The starting design is a 119-residue nanobody that rests all three binding loops, CDR1 to CDR3, against a mostly loop-built surface of the bacterial quinol monooxygenase YgiN. All structures and outcomes here are computed predictions about the interface, not measurements.

Target sequence: MLDTLSPTTARPSRPLAVPPVATAVPGVIELRQYTLHPGRRDELITLFEREFIETQEAAGMHLLGQFRDLDDPDRFVWLRGFADMATRREALARFYQGQAWRANRDAANATMIDSDNVLLLQPAHPGPGLRVSAPPPAMDAAAPEQARVVICLHHFDAPVSQEWRDHFEQIQRPWLEEMQARVLGTLVSSTAPNDYAALPVREGEHVFACLLQFADEATHERCDRQLQAAWRIGAQPHRTELLRLAPTARSRMGRDPRPGGEA

Starting binder: EVQLLESGGGEVQPGGSLRLSCAASGFWVYFVVMSWYRQAPGKQREWVSHIYLSGSTEYAESVKGRFTISRDNAKNTLYLQMSSLRAEDTAVYYCARVGRYRRSPNDVWGQGTLVTVKP

Backbone model:
């Protein structure tokens, strides 16, 4: 949130108009998980969707998706993207010094226990990495009640191997899609050092993330046990974590409920 | 540069009070979880208190009711008000920005300030 510059409450920061980077390929993605005080999640989501989507995009970020955690009612999960690390540093400084954040930070913070559970990720192979709708849904959009997203996080003791990545693309992805688990994208841990020290991230971890969309709750429930299965190939993850998510009304991810839709 | 600088340690009699301060630079104390830890001679470092983004607080059982963590956002400073001090509170006290995940290389620690409770 903060940097080495200390803007005063009486002095406007310099939020500059920056073209949205929605057409740029995000090279850096943050998977962010906020722990909230009990009963405060919908309050934060309402504030976030009113004040923080367009304003972060104007600062140079991609607002990729926002979700309620289905296993923990006090957890809010969201992703934002950036073209590269330098763009990330500049966009973060612009937003957190900007008027939208300063005007709303006390209300946002009042809902939060912490906001530092952040994985810094990059696409697992060349290309955009994630499939999202564009533009963000309108402010009055209804939440897609039946849509489900699962983020599978595979944790390794060493950098994610090319063997794992190839196996995913050749074996796991077709198997998932046959079960109607649409792959929105794959990401791996970034090795770049965090150059925005005011906002800590988890570093030194080796994660392969697979983001899955399901058309409805029933489809997700049919697949859930299989999503926990271990594949026996070379170096295996020492732990697999599943984030079971429902997209919020303005999330760009999880909006297309048709599995296997257009490619 | 991200830094934390503690002050306010010293010698105090049992039952006395001290206020520790921790000046932060390079980030804002109100947007991260801030913590106090302590390390008695020959012991492992132990958690004392957190202050969360909302301003709510949590304390180790051994200090509840005697210590109060607070922050001054305008001065970018964290405090630990200690009262009813006991001999077992003798330690070097550290201000910290410690991630809630153990493998965060962005953890920031101060150099510590010594509190000695003497009879």
């Amino acid at each position: 949130m903060l940097d080495t510059l200390s803007p005063t409450t009486a002095r406007p920061s310099r939020p500059l108009a920056v073209p949205p980077v929605a057409t740029a390929v995000p090279g850096v993605i943050e998977l962010r998980q906020y722990t909230l005080h009990p009963g405060r999640r919908d309050e934060l989501i309402t504030l976030f969707e009113r004040e923080f989507i367009e304003t972060q995009e104007a600062a140079g970020m991609h607002l990729l998706g926002q979700f309620r955690d289905l296993d923990d009612p006090d957890r809010f999960v969201w992703l934002r993207g950036f073209a590269d690390m330098a763009t990330r540093r500049e966009a973060l400084a612009r937003f957190y010094q900007g008027q939208a954040w300063r005007a709303n930070r006390d209300a946002a913070n009042a809902t939060m226990i912490d906001s530092d559970n952040v994985l810094l990720l990059q696409p697992a192979h060349p290309g955009p990495g994630l499939r999202v709708s564009a533009p963000p849904p309108a402010m009055d959009a209804a939440a897609p009640e039946q849509a489900r997203v699962v983020i599978c996080l595979h944790h390794f003791d060493a950098p994610v191997s090319q063997e794992w990545r190839d196996h995913f693309e050749q074996i796991q992805r077709p198997w998932l899609e046959e079960m109607q688990a649409r792959v929105l994208g794959t990401l791996v841990s970034s090795t770049a050092p965090n150059d925005y020290a005011a906002l800590p991230v988890r570093e030194g971890e080796h994660v392969f993330a697979c983001l899955l969309q399901f058309a409805d709750e029933a489809t997700h429930e049919r697949c859930d046990r299989q999503l926990q299965a271990a594949w026996r190939i070379g170096a295996q993850p020492h732990r697999t974590e599943l984030l079971r998510l429902a997209p919020t009304a303005r999330s760009r991810m999880g909006r297309d409920p048709r599995p296997g839709g257009e490619a | 540069e991200v830094q934390l600088l503690e002050s306010g340690g010293g010698e105090v009699q049992p039952g006395g009070s001290l206020r520790l301060s921790c000046a932060a630079s390079g980030f804002w104390v109100y947007f991260v979880v801030m913590s106090w830890y302590r390390q008695a001679p020959g012991k492992q470092r132990e958690w004392v208190s957190h202050i969360y983004l909302s301003g709510s607080t949590e304390y180790a059982e051994s200090v509840k009711g005697r210590f109060t963590i607070s922050r001054d956002n305008a001065k970018n400073t964290l405090y630990l008000q200690m009262s009813s001090l006991r001999a077992e509170d003798t330690a070097v006290y550290y201000c910290a920005r410690v991630g809630r995940y153990r493998r965060s290389p962005n953890d920031v620690w101060g150099q510590g300030t010594l509190v000695t409770v003497k009879p």

Numbering runs sequentially along each chain, not by an antibody scheme. In the binder's CDR1, F31 lies against target Y96, W101 and L199. In CDR2, L53 and S54 pair their backbone with that of target N109, M112 and I113. In CDR3, R100 forms a salt bridge with target D114. Edited positions always belong to the binder.

Trial 1 changes L to W at position 53 and R to K at position 100. What these edits do to predicted binding is weaken it greatly. L53 originally nestles against target M112 and D114, and R100 pairs with D114, but the variant cannot be placed reliably. Tryptophan may be too bulky or lysine too short. Neither edit is kept.

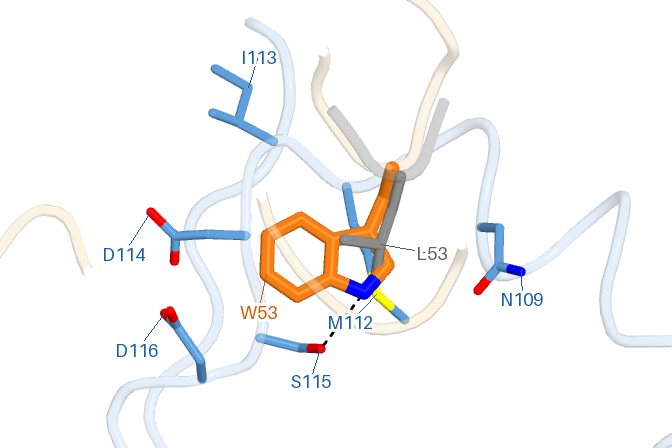
L to W at position 53, with the old side chain gray, the new one orange, and target residues including M112, I113 and D114 blue. Here and below, any dashes link polar atoms that lie close in one sampled model; the text goes by what most predictions agree on, which may be fewer bonds.

Trial 2 changes V to L at position 32 and N to Y at position 106. So edited, the binder is expected to bind far less strongly. Position 32 still touches target P200, while position 106 trades a hydrogen bond with target E203 for one with D116. Binder L53 also loses its backbone bond to target I113, suggesting that the larger side chains unseat CDR2. Both edits are dropped.

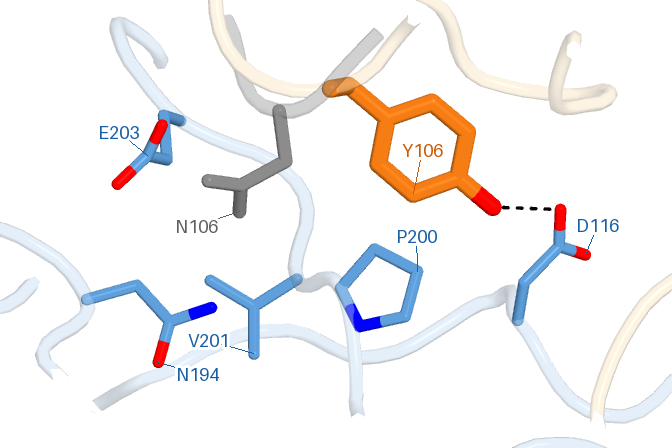
N to Y at position 106, beside target D116, P200 and E203.

Trial 3 changes V to Y at position 29 and Y to I at position 52. In the model, this renders the binder less sticky toward the target. Position 29 makes no lasting contact either way, and I52 still meets target I113. However, binder V33 leaves target D114 and L53's backbone bond is again lost, so a branched side chain at 52 may disturb its neighbours. The starting design stands.

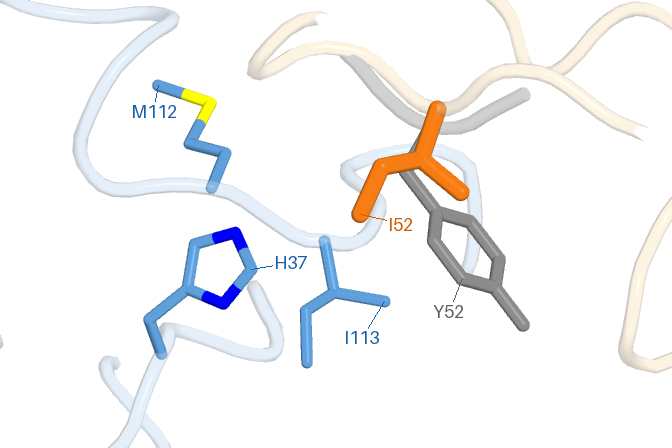
Y to I at position 52, near target H37, M112 and I113.

Trial 4 changes W to L at position 28 and Y to I at position 30. The variant is predicted to be about as good a binder as the best design so far. L28 gains contact with target A198, whereas I30 gives up tyrosine's hydrogen bonds to target R105 and N109, and binder Y101 loses its bond to target N117. Gain and loss may offset each other. The edits are not retained.

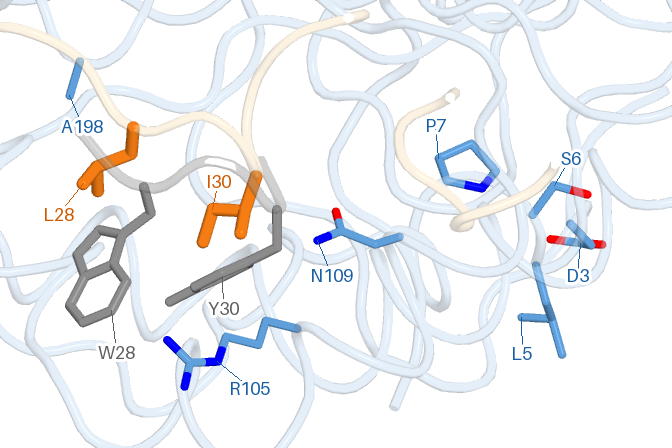
W to L at position 28 and Y to I at position 30, with target R105, N109 and A198.

Trial 5 changes F to M at position 31 and N to T at position 106. According to the prediction, this variant binds better than the best design so far. M31 keeps target Y96 and W101 but releases L199. T106 leaves target P200 and touches E203 without the former hydrogen bond. Flexible methionine may fit the aromatic rings more comfortably, but the contacts show no clear gain and neither edit can be credited alone. Both are carried forward.

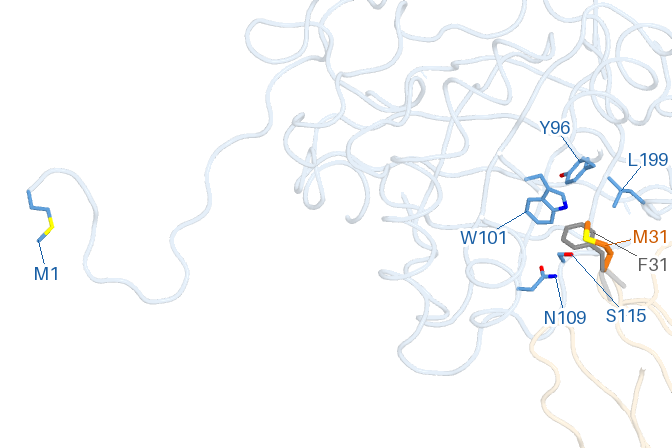
F to M at position 31, among target Y96, W101 and L199.

Trial 6 changes F to W at position 27 and M to A at position 31. The computed result is much poorer binding. Position 27 stays on target A198, but A31 loses target Y96 and W101 and only grazes S115. Binder Y30 also loses its backbone bond to target N109. Alanine probably leaves a gap beside the aromatic pair, and the edits are discarded.

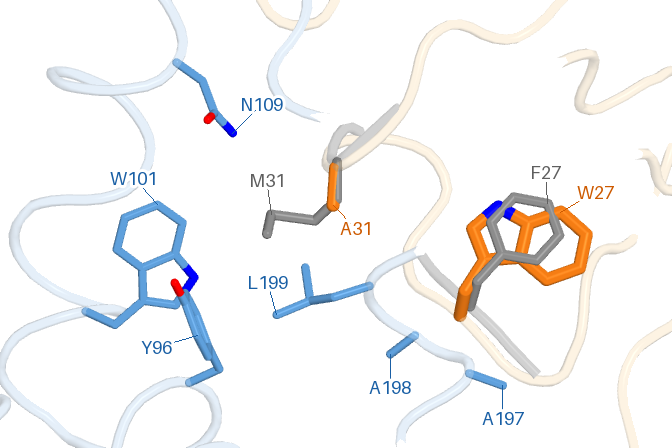
F to W at position 27 and M to A at position 31, with target Y96, W101 and A198.

Trial 7 changes Y to F at position 52. The edit leaves predicted binding essentially as it is. Either ring lies against target I113, so the hydroxyl appears dispensable. Tyrosine stays.

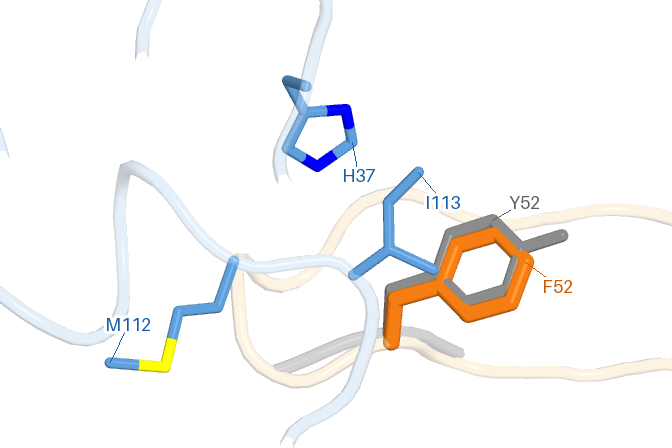
Y to F at position 52, near target H37, M112 and I113.

Trial 8 changes F to I at position 27. With this edit, the binder is expected to bind about as strongly. Both side chains cover target A198, whose methyl group seems to need no aromatic partner. Phenylalanine stays.

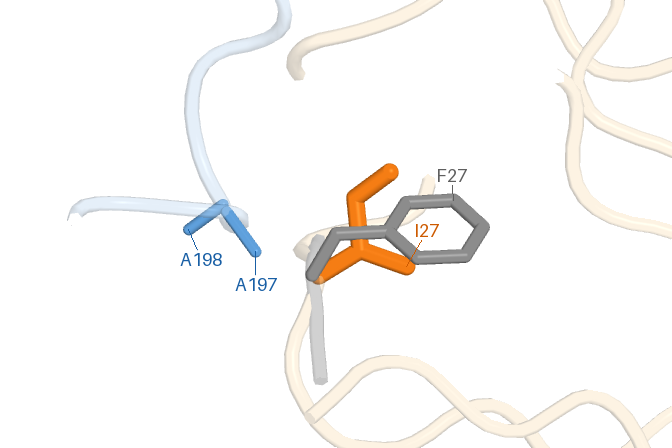
F to I at position 27, beside target A197 and A198.

Trial 9 changes S to T at position 104. This makes the modelled binder stickier toward the target. Neither residue touches the target consistently, but binder R100 gains a backbone hydrogen bond to target D116, and binder Y101 settles against the same residue. Threonine's branching may steady CDR3 in a useful shape. The edit is kept.

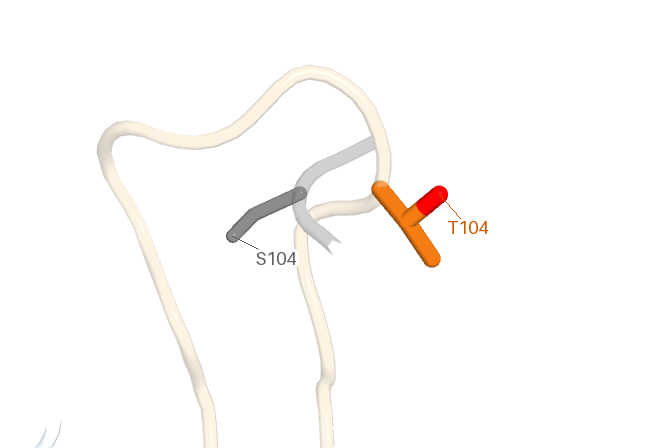
S to T at position 104, with no target residue close enough to be drawn.

Trial 10 changes Y to I at position 52 and R to I at position 97. The variant is predicted to be a far worse binder than the best design so far. I52 still touches target I113, but I97 loses arginine's hydrogen bond to the target A197 backbone and its contact with P200. Binder S56 also loses its bond to target H37, and new contacts elsewhere evidently do not compensate. Either edit may contribute, and neither is kept.

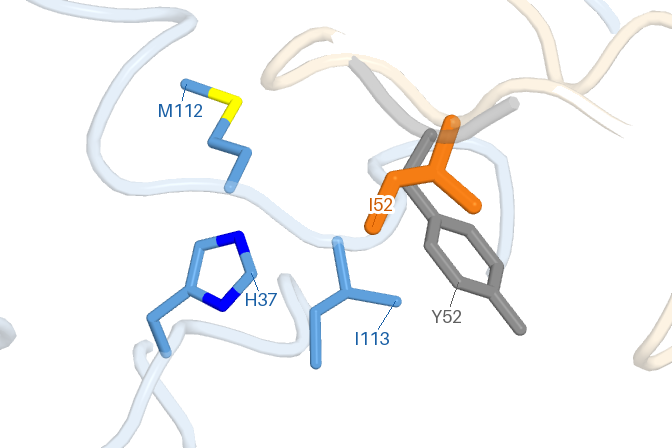
Y to I at position 52, shown with target H37, M112 and I113.

Trial 11 changes Y to F at position 52 and R to K at position 100. The prediction has it binding worse than the best design so far. K100 keeps the backbone bond to target D116 but loses the salt bridge to D114, which binder Y101 also releases. Since F52 alone is neutral, lysine is the likelier cause: it has arginine's charge without its reach or broad hydrogen-bonding tip. Both edits are dropped.

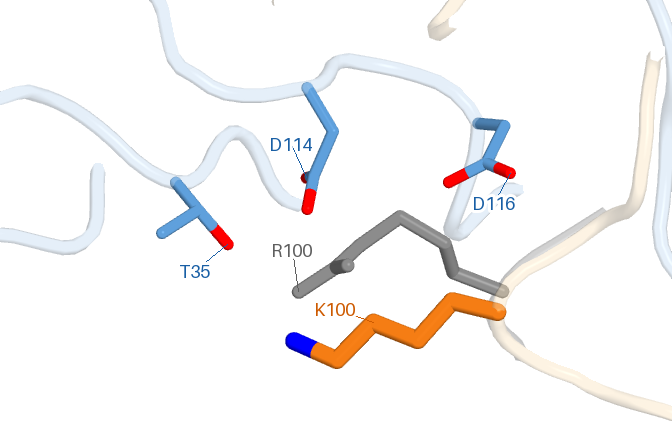
R to K at position 100, with target T35, D114 and D116.

Trial 12 changes S to I at position 54. The upshot is much poorer predicted binding. Serine hydrogen-bonds to target H37 and tucks against A110, whereas the variant finds no dependable placement. Isoleucine lacks the hydroxyl and probably crowds the closely paired backbones. Serine stays.

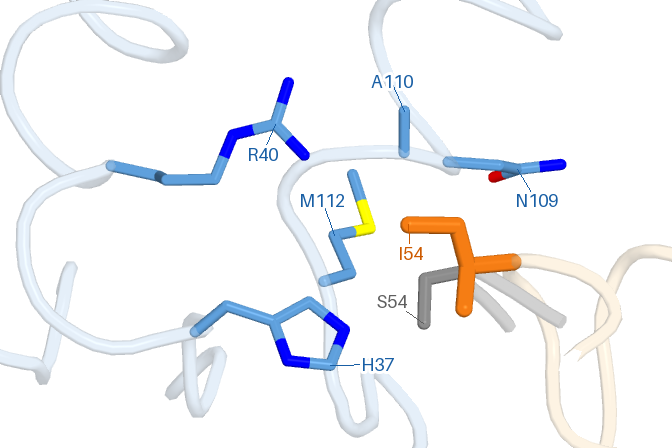
S to I at position 54, among target H37, N109, A110 and M112.

Trial 13 changes W to L at position 28 and L to K at position 53. Together they weaken predicted binding sharply. W28 by now touches target Y96 and A198, and leucine keeps only A198. K53 retains the backbone bond and adds a hydrogen bond to target S115, but stops packing against I113. Binder F27 also leaves target A198, and binder Y30 loses its bond to target R105. Burying a charge in leucine's place may be costly, though the edits are not separated. Neither is kept.

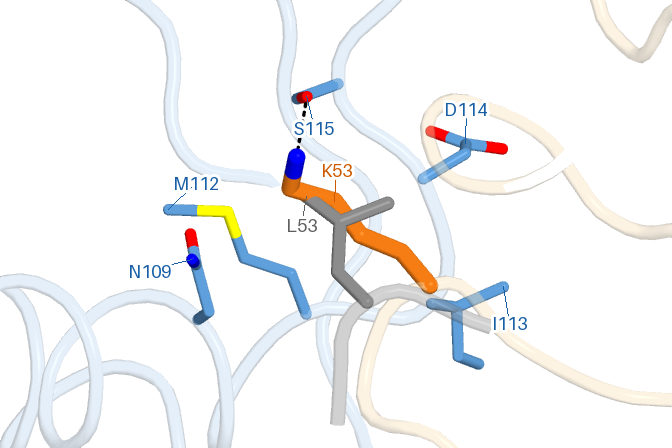
L to K at position 53, beside target M112, I113, D114 and S115.

Trial 14 changes L to A at position 53. Edited this way, the binder is expected to bind far less strongly. Leucine spans target M112, I113 and D114, while the alanine variant has no trustworthy docked position. Leucine's nonpolar bulk thus seems necessary to seat CDR2, and it stays.

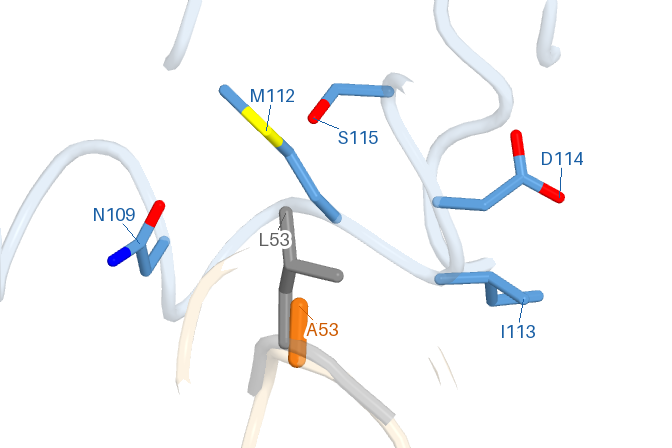
L to A at position 53, beside target M112, I113 and D114.

Trial 15 changes G to H at position 99 and R to S at position 102. In the model, these edits render the binder stickier. Glycine only brushes target D116, whereas histidine hydrogen-bonds to its backbone and also lies against P200, V201 and R202. S102 gives up arginine's contacts with target V201 and R202, and some packing on D114 and P200 is lost elsewhere. Histidine plausibly fills space between two target loops, although its effect is not isolated. Both edits are kept.

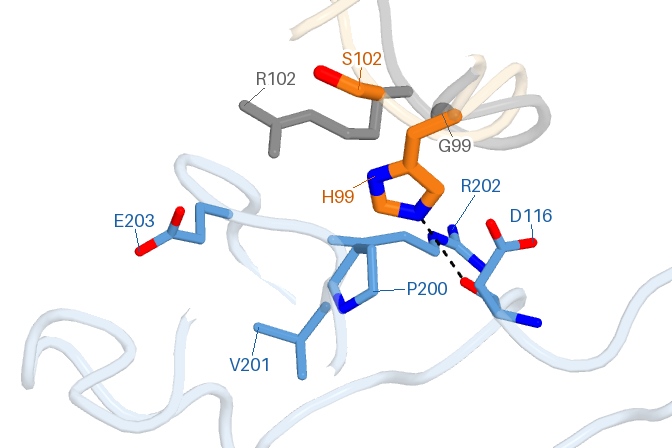
G to H at position 99 and R to S at position 102, with target D116, P200, V201 and R202.

The best design overall carries M31, H99, S102, T104 and T106, and is predicted to bind far better than the starting design.

Final binder: EVQLLESGGGEVQPGGSLRLSCAASGFWVYMVVMSWYRQAPGKQREWVSHIYLSGSTEYAESVKGRFTISRDNAKNTLYLQMSSLRAEDTAVYYCARVHRYSRTPTDVWGQGTLVTVKP

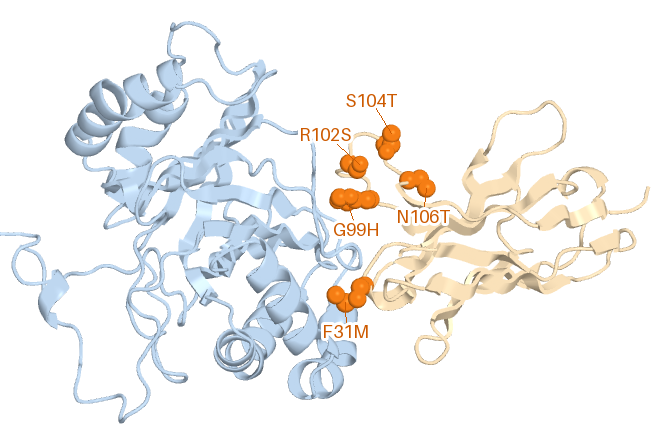
The final complex, with the target pale blue, the binder pale orange, and side chains that differ from the start as orange spheres.

For this target, the predictions favor a CDR2 held closely against the target backbone from N109 to I113, with a medium-sized nonpolar leucine at binder position 53, a small polar serine at 54, and probably an aromatic ring at 52. In CDR1, they favor a substantial nonpolar side chain such as methionine at 31, facing target Y96 and W101, while position 27 accepts phenylalanine or isoleucine. In CDR3, they favor arginines at 97 and 100 for the target's A197 backbone and D114, and threonine at 104, apparently for loop shape. Histidine at 99 is favored together with serine at 102, as is threonine at 106 together with M31. The changes to avoid are shrinking position 53 or placing a bulky nonpolar group at 54 and, on the evidence of paired edits, enlarging or charging 53, trimming 31 to alanine, combining L32 with Y106, or replacing the arginines at 97 and 100.